The target is an FeS cluster biogenesis domain-containing protein from Bacillaceae.

Target sequence: MKEEDNMKLTVTETALEKIQALQDETHRYLVLFYDTVGIGCKVNGIPTVRLAEEPRARDIEVESEALPALIDQQQEVFFAEEVKLDFSNNVFRLSSKEGYLNALIPQTHLTQTDFIENKTEASRGDSC

Starting minibinder sequence: SNPQEDRFAEELYYYQMKYNFQPKIKKDLEDWLKKVRKEITDPDLLKFLEAQAKNILEFLEKQ

Structure prediction before any mutation:
């Protein structure tokens, strides 16, 4: 039994065109993740996106008609039920109905190949 | 894309992840813009960066 519990991602036409220009043939998935890399003694982070070659062990599908999209099930709490990825003024932006989740995602972040090391650490319970 | 634009976009992205001390973030962003204004002569690029910094400040103030 499957319900419509998945997140929904809308990718605007301008964002899709830019993703396709940045994407190589092996990085076919769009991954939503919570980025905390480089944060010092306090745990701060931001929802963001990048491209990936293959799903990870805890990835679940994000509903999107534009391209295959994924999120670590444990990080879904940092997003919204419906999110929109747009490209304007040379940056990507991620938003929900309530406003921006991430007002500026550099284009170069979509093609970075680093693993999302922080996907399980949001449940640690300390400030660093 | 423009390499300068990419470099500065990376710096601006970082401010979205800083501590939630809005007065300090505003000061840091204003100081960053002063530095950028000395380095950049392209008025369209400068206008872009100032608009992005304003959007980031508005985003942070709604936390």
């Amino acid at each position: 039994m499957k319900e419509e519990d998945n997140m929904k991602l809308t990718v605007t036409e301008t964002a899709l065109e830019k993703i396709q220009a940045l994407q190589d043939e092996t990085h076919r998935y769009l991954v939503l993740f919570y980025d905390t890399v480089g944060i010092g003694c306090k745990v701060n982070g931001i929802p963001t996106v990048r491209l990936a070659e293959e799903p990870r062990a805890r990835d679940i599908e994000v509903e999107s008609e534009a391209l295959p999209a994924l999120i670590d099930q444990q990080q879904e709490v940092f997003f919204a039920e419906e999110v929109k990825l747009d490209f304007s003024n040379n940056v990507f932006r991620l938003s929900s109905k309530e406003g921006y989740l991430n007002a500026l995602i550099p284009q170069t972040h979509l093609t970075q190949t680093d693993f999302i090391e922080n996907k399980t650490e949001a449940s640690r319970g300390d400030s660093c | 894309s423009n390499p300068q634009e990419d470099r500065f976009a990376e710096e601006l992205y970082y401010y979205q992840m800083k501590y939630n001390f809005q007065p300090k973030i505003k000061k840091d962003l204003e100081d960053w813009l002063k530095k950028v204004r000395k380095e950049i002569t392209d008025p369209d690029l400068l206008k872009f960066l100032e608009a992005q910094a304003k959007n980031i400040l508005e985003f942070l103030e709604k936390q």

Every structure here, like every gain, loss or neutral effect, is a computational estimate and not a measurement.

Should Phe48 to His go into the binder? No; it is predicted to undermine binding, so the starting design remains the incumbent. Phe48, on the binder's third helix, rests against the target's Asn89 and Val91. With histidine there, the binder cannot be placed reliably. A smaller, more polar ring may be a poorer neighbour for the nonpolar valine.

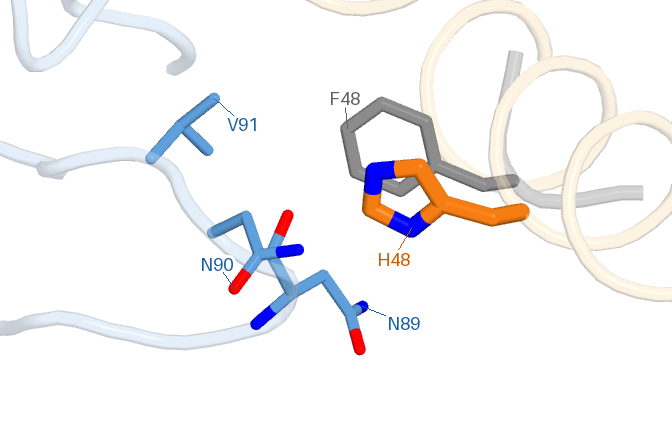
Binder Phe48 to His, with the old side chain in gray, the new one in orange, and target Asn89, Asn90 and Val91 in blue. Here and below, any dashes link polar atoms that lie close in one sampled model; only those that persist from model to model count as bonds in the text.

Would you expect Gln52 to His to loosen the binder's hold? No, the modelled hold tightens, and this variant becomes the incumbent. On the third helix, Gln52 lies against target Val91 and Leu104 and hydrogen-bonds to Arg93. Histidine keeps the nonpolar contacts but trades Arg93 for target Asn89, bonding to its side chain and backbone. These bonds may outweigh what is given up, which includes binder Phe59's contact with target Ile46 and Leu101.

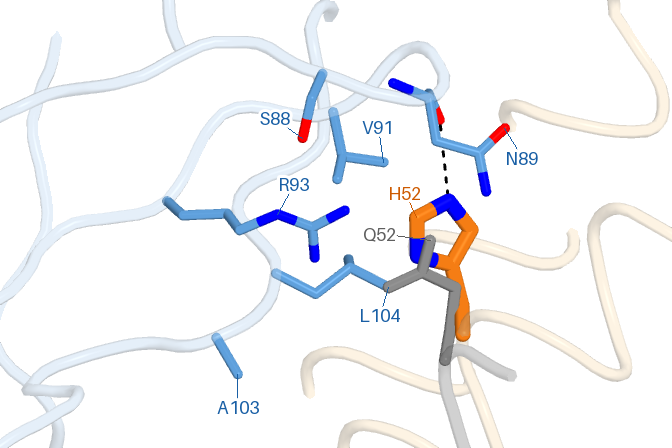
Binder Gln52 to His, with target Asn89, Val91, Arg93 and Leu104.

Should you prioritize a binder combining Gln16 to Asn, Met17 to Leu and Phe48 to Tyr? No; predicted binding falls sharply, and the incumbent stays. On the first helix, Gln16 hydrogen-bonds to target Asn102 and the backbone of Ala103 and Leu104, while binder Met17 lies against target Asp35, Thr36 and Ile46. The shorter asparagine may not reach those partners, branched leucine may fit differently, and tyrosine adds a hydroxyl near target Asn89 and Val91. No dependable complex emerges, and no single substitution can be blamed.

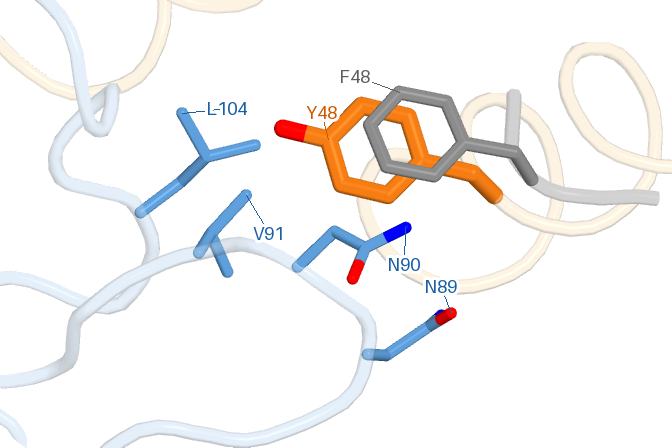
Binder Phe48 to Tyr, laid onto the earlier design's pose beside target Asn89, Asn90, Val91 and Leu104.

Is binding better after Tyr13 to Glu, Lys18 to Leu and Asn20 to Asp, or not? It is predicted to be much worse, and none is kept. Binder Tyr13, on the first helix, hydrogen-bonds to target Asp35 and nestles among Ile46, Leu104, Pro106 and His109. Binder Lys18 has no lasting contact, and Asn20, in the following loop, only grazes target Asn44. The variant loses an aromatic ring and becomes more negative, but its placement is uncertain and the effects cannot be separated.

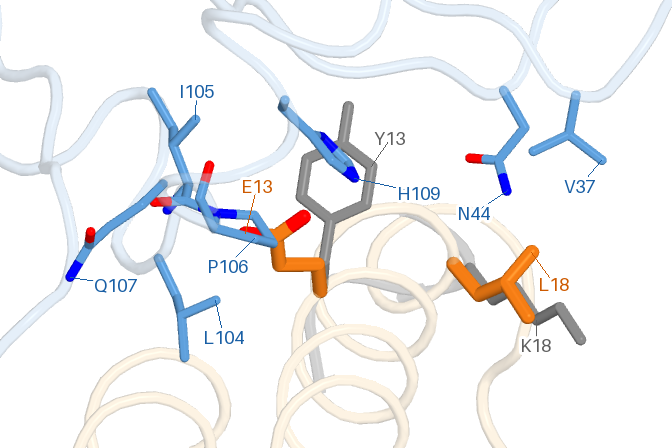
Binder Tyr13 to Glu and Lys18 to Leu, laid onto the earlier design's pose with target Val37, Asn44, Leu104, Pro106 and His109.

Should Tyr13 to Phe, on its own, be carried forward? No; it severely undermines computed binding, and the incumbent stands. Phenylalanine retains the ring but lacks the hydroxyl that bonds to target Asp35. That loss may contribute in this particular design, but there is no trustworthy bound structure to explain so large a drop.

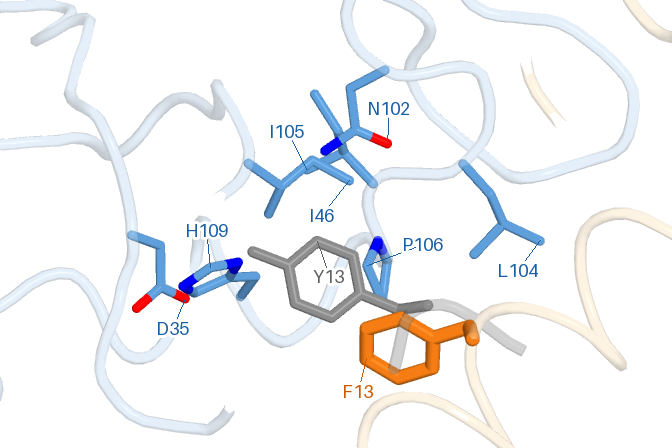
Binder Tyr13 to Phe, with target Asp35, Ile46, Leu104, Pro106 and His109.

Would you expect Asn55 to Asp to weaken the binder's grip? No, the predicted grip strengthens, giving a new incumbent. Asn55, on the third helix, only brushes target Arg93, Tyr100 and Ala103. Aspartate is nearly the same size but negatively charged, and it forms a salt bridge with that arginine. The gain probably comes from pairing opposite charges without having to fit in extra bulk.

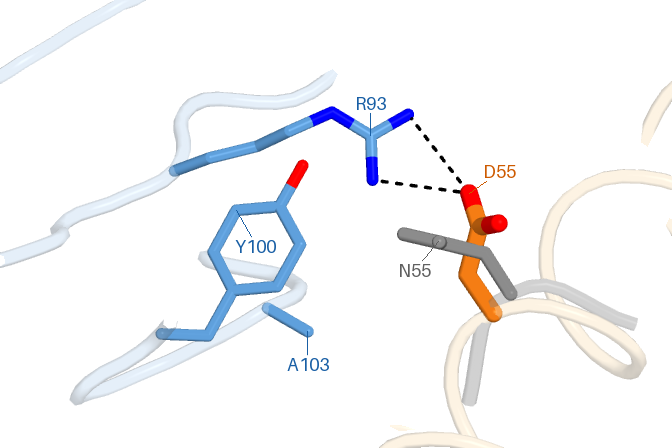
Binder Asn55 to Asp, with target Arg93, Tyr100 and Ala103.

Does Tyr13 to Ala deserve priority when you choose which binders to make? No; computed binding falls, so tyrosine stays. Alanine still touches target Pro106, but it gives up the hydrogen bond to Asp35 and the packing against Ile46, Leu104 and His109. Binder Glu10 picks up contact with target Pro106 and a hydrogen bond to Thr108, apparently too little to compensate in this design.

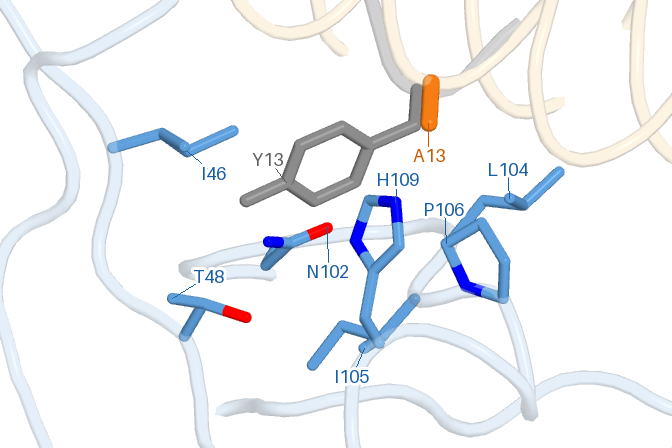
Binder Tyr13 to Ala, with target Ile46, Leu104, Pro106 and His109.

Is binding better after Glu5 to His? No, it is modelled as worse, and the incumbent is retained. Glu5, early in the binder's first helix, hydrogen-bonds to target Asn90, and histidine does the same. Binder Phe21 even gains contact with target Asn44, so the contacts do not account for the decline.

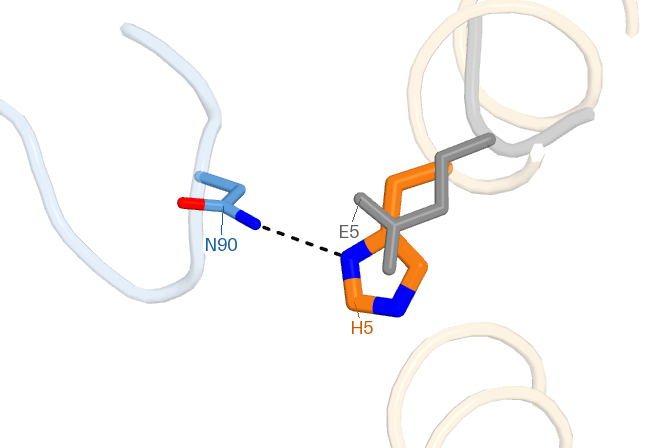
Binder Glu5 to His, beside target Asn90.

Should Glu5 to Leu go into the design? No; it is expected to impair binding, and glutamate stays. Leucine's side chain cannot hydrogen-bond to target Asn90 and finds no stable partner. Elsewhere, binder Asn20 gains a bond to the backbone of target Gly45, while binder Phe48 leaves target Val91. Since histidine keeps the Asn90 bond and also fares worse, the shared problem may be the loss of glutamate's negative charge, which generally suits the start of a helix.

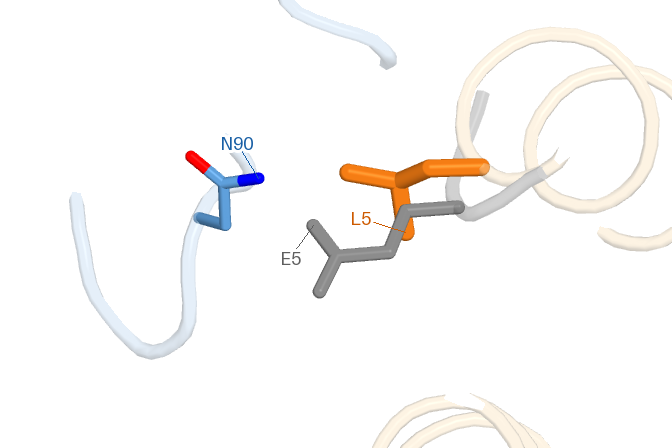
Binder Glu5 to Leu, beside target Asn90.

Would you expect His52 to Thr to loosen the hold on the target? Yes, the predicted hold loosens greatly, and the incumbent keeps histidine. Binder His52 bonds to target Asn89 and lies against Val91 and Leu104, whereas the threonine variant settles into no convincing arrangement. Threonine is short and branches next to the backbone, so it may both fall short of these partners and sit less comfortably in the helix.

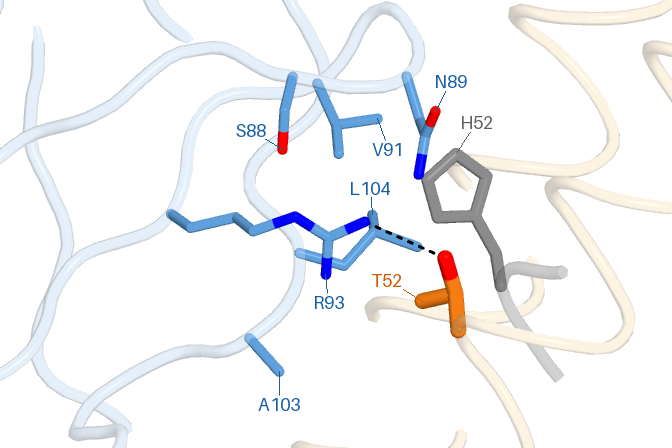
Binder His52 to Thr, with target Asn89, Val91, Arg93 and Leu104.

Should you give priority to Lys18 to Ser? Yes; predicted binding rises, and this becomes the incumbent. Lys18, late in the binder's first helix, only skims target Asn44, and serine makes similarly faint contact with Ile39 and Asn44. Binder Phe21, however, now settles against target Ile39. The smaller side chain may help indirectly here by allowing that nonpolar pairing.

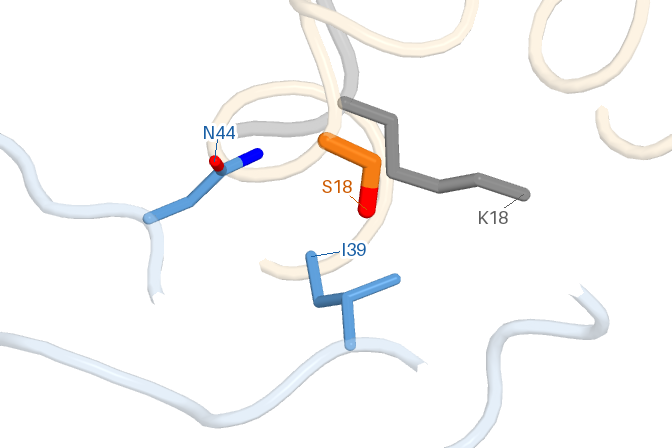
Binder Lys18 to Ser, with target Ile39 and Asn44.

Does binding improve after Glu10 to Arg, Ala51 to Gln and Phe59 to His? No, it is computed to be far worse, and all three are dropped. In the incumbent, Glu10 hydrogen-bonds to target His109, Ala51 just reaches target Asn89, and Phe59 rests on target Ile46, Tyr100 and Ala103. The substitutions reverse a charge on the first helix, and add bulk and a more polar ring on the third. Any of these could hurt, and the variant's placement is too uncertain to say which does.

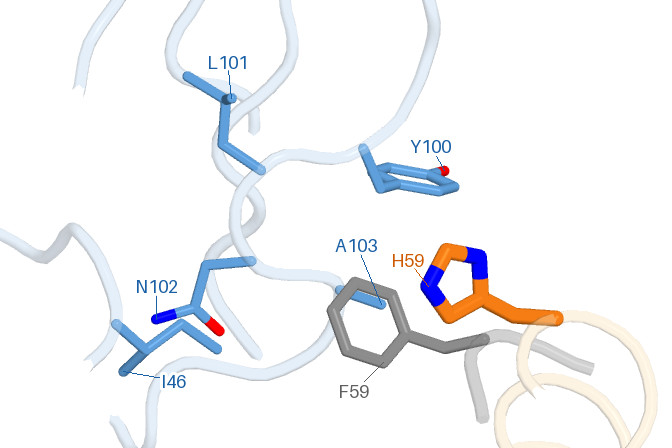
Binder Phe59 to His, laid onto the earlier design's pose near target Ile46, Tyr100, Leu101 and Ala103.

Should Ser18 to Lys, Ile25 to Thr and His52 to Gln be adopted together? Yes; they boost predicted binding and make a new incumbent. Binder Lys18 now lies against target Ile39, which serine only brushed. Binder Gln52 keeps the bond to target Asn89's backbone and the contact with Leu104, and gains a bond to Arg93, but loses Val91 and the bond to Asn89's side chain. The hydrogen bond to target Asn90 passes from binder Glu5 to Asp6, and packing against target Leu104 passes from binder Tyr13 to Gln16.

Two of these substitutions restore starting residues, which suggests that a residue's value depends on its surroundings. The third puts a polar side chain in a binder loop, where neither isoleucine nor threonine steadily touches the target. This round does not separate their contributions.

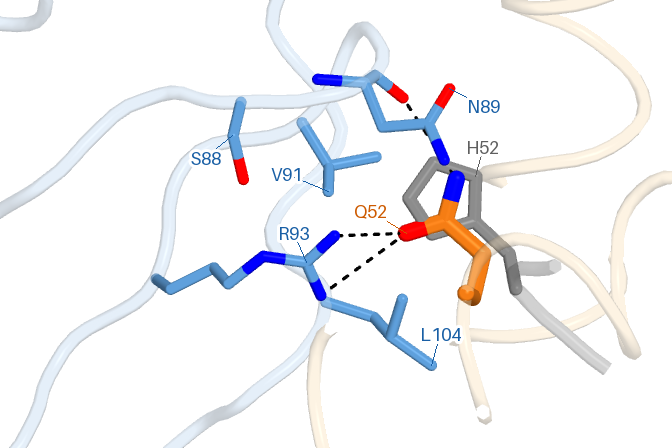
Binder His52 to Gln, with target Asn89, Val91, Arg93 and Leu104.

Would you expect Met17 to Ile to loosen the binder's hold? No, the modelled hold is about the same, and the incumbent stays. Flexible Met17 stretches across target Asp35, Thr36, Val37, Gly45 and Ile46. Isoleucine touches target Val37, Asn44 and Ile46, and the binder's backbone bond to Asn44 survives. Keeping that bond and the nonpolar contacts may be enough.

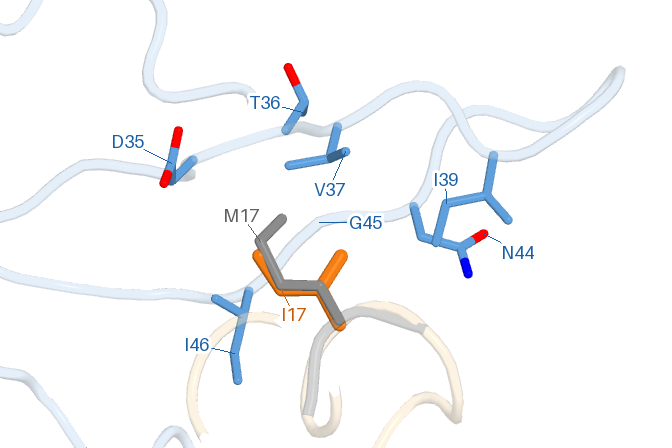
Binder Met17 to Ile, with target Asp35, Thr36, Val37, Asn44 and Ile46.

Is there reason to prioritize Gln22 to Asn? Not particularly; predicted binding hardly changes, so glutamine remains. From a binder loop, Gln22 leans on target Leu101 and hydrogen-bonds to its backbone. Asparagine, one carbon shorter, only grazes target Tyr100 and Leu101. The lost bond apparently adds little, perhaps because water can satisfy the same groups.

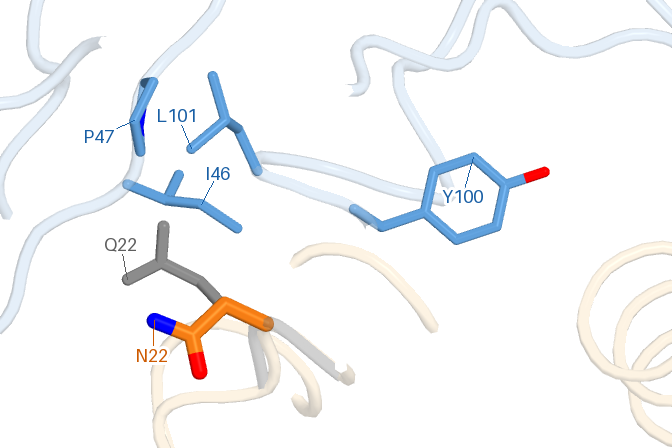
Binder Gln22 to Asn, with target Tyr100 and Leu101.

Is binding better after Phe48 to Met, or not? Not better; it is predicted to be essentially unchanged, and the incumbent holds. By now binder Phe48 makes only glancing contact with target Asn89 and Val91, and methionine makes none that lasts. Bonds from binder Asp6 to target Asn90 and from binder Gln22 to target Leu101 also disappear without evident cost. A flexible nonpolar side chain seems to serve here as well as the ring.

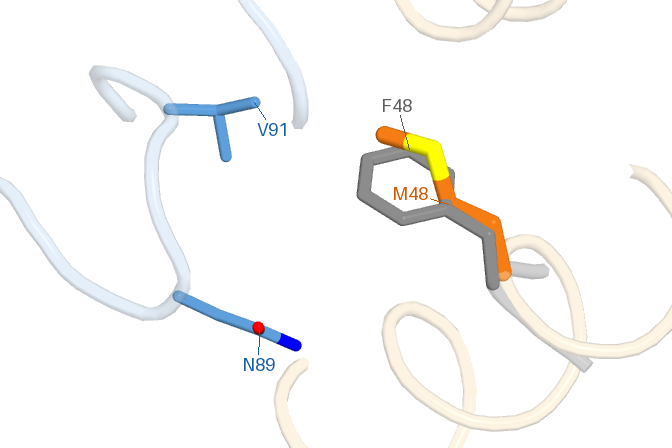
Binder Phe48 to Met, with target Asn89 and Val91.

Should Tyr13 to Asp go into the binder? It is optional; computed binding seems unaffected, and the incumbent keeps tyrosine. Aspartate touches only target Pro106, giving up the hydrogen bond to Asp35 and contact with Ile46 and His109. The contacts do not explain why this is tolerated when phenylalanine and alanine are not. Those rounds use earlier incumbents, so this design may depend less on position 13.

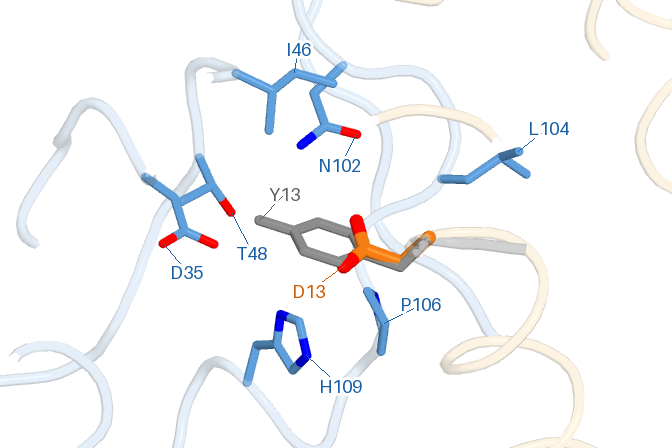
Binder Tyr13 to Asp, with target Asp35, Ile46, Pro106 and His109.

The best design overall comes from the round combining Ser18 to Lys, Ile25 to Thr and His52 to Gln. It differs from the start only by Ile25 to Thr and Asn55 to Asp, yet it is predicted to bind far better, and its interface is modelled with confidence.

Final sequence: SNPQEDRFAEELYYYQMKYNFQPKTKKDLEDWLKKVRKEITDPDLLKFLEAQAKDILEFLEKQ

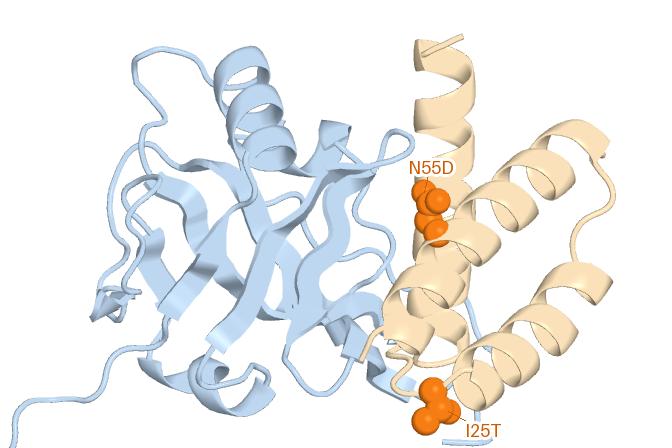
The final complex, with the target in pale blue, the binder in pale orange, and side chains that differ from the start as orange spheres.

What does this target want from a binder? On the third helix, the predictions favor a negative charge at position 55 to pair with target Arg93. At binder position 52 they favor a hydrogen-bonding side chain long enough to reach target Asn89 and Leu104, meaning glutamine or histidine over threonine. Binder Ile56 and Phe59 add nonpolar contact around target Tyr100, and Trp32 on the second helix meets target Leu104, though none is tested alone.

On the first helix, the favored design has glutamate at position 5 near target Asn90, and methionine or isoleucine at 17 over target Val37 and Ile46. It also keeps Glu10 bonded to target His109 and Gln16 bonded to the target stretch from Asn102 to Leu104, although these are changed only in combinations. Tyrosine is the safest choice at binder position 13, even though the final design tolerates aspartate.

The predictions argue against histidine or leucine at binder position 5, phenylalanine or alanine at 13, and histidine at 48, while leaving room for asparagine at 22 and methionine at 48. Because preferences appear to shift as the binder changes, judge each substitution in the design that will carry it.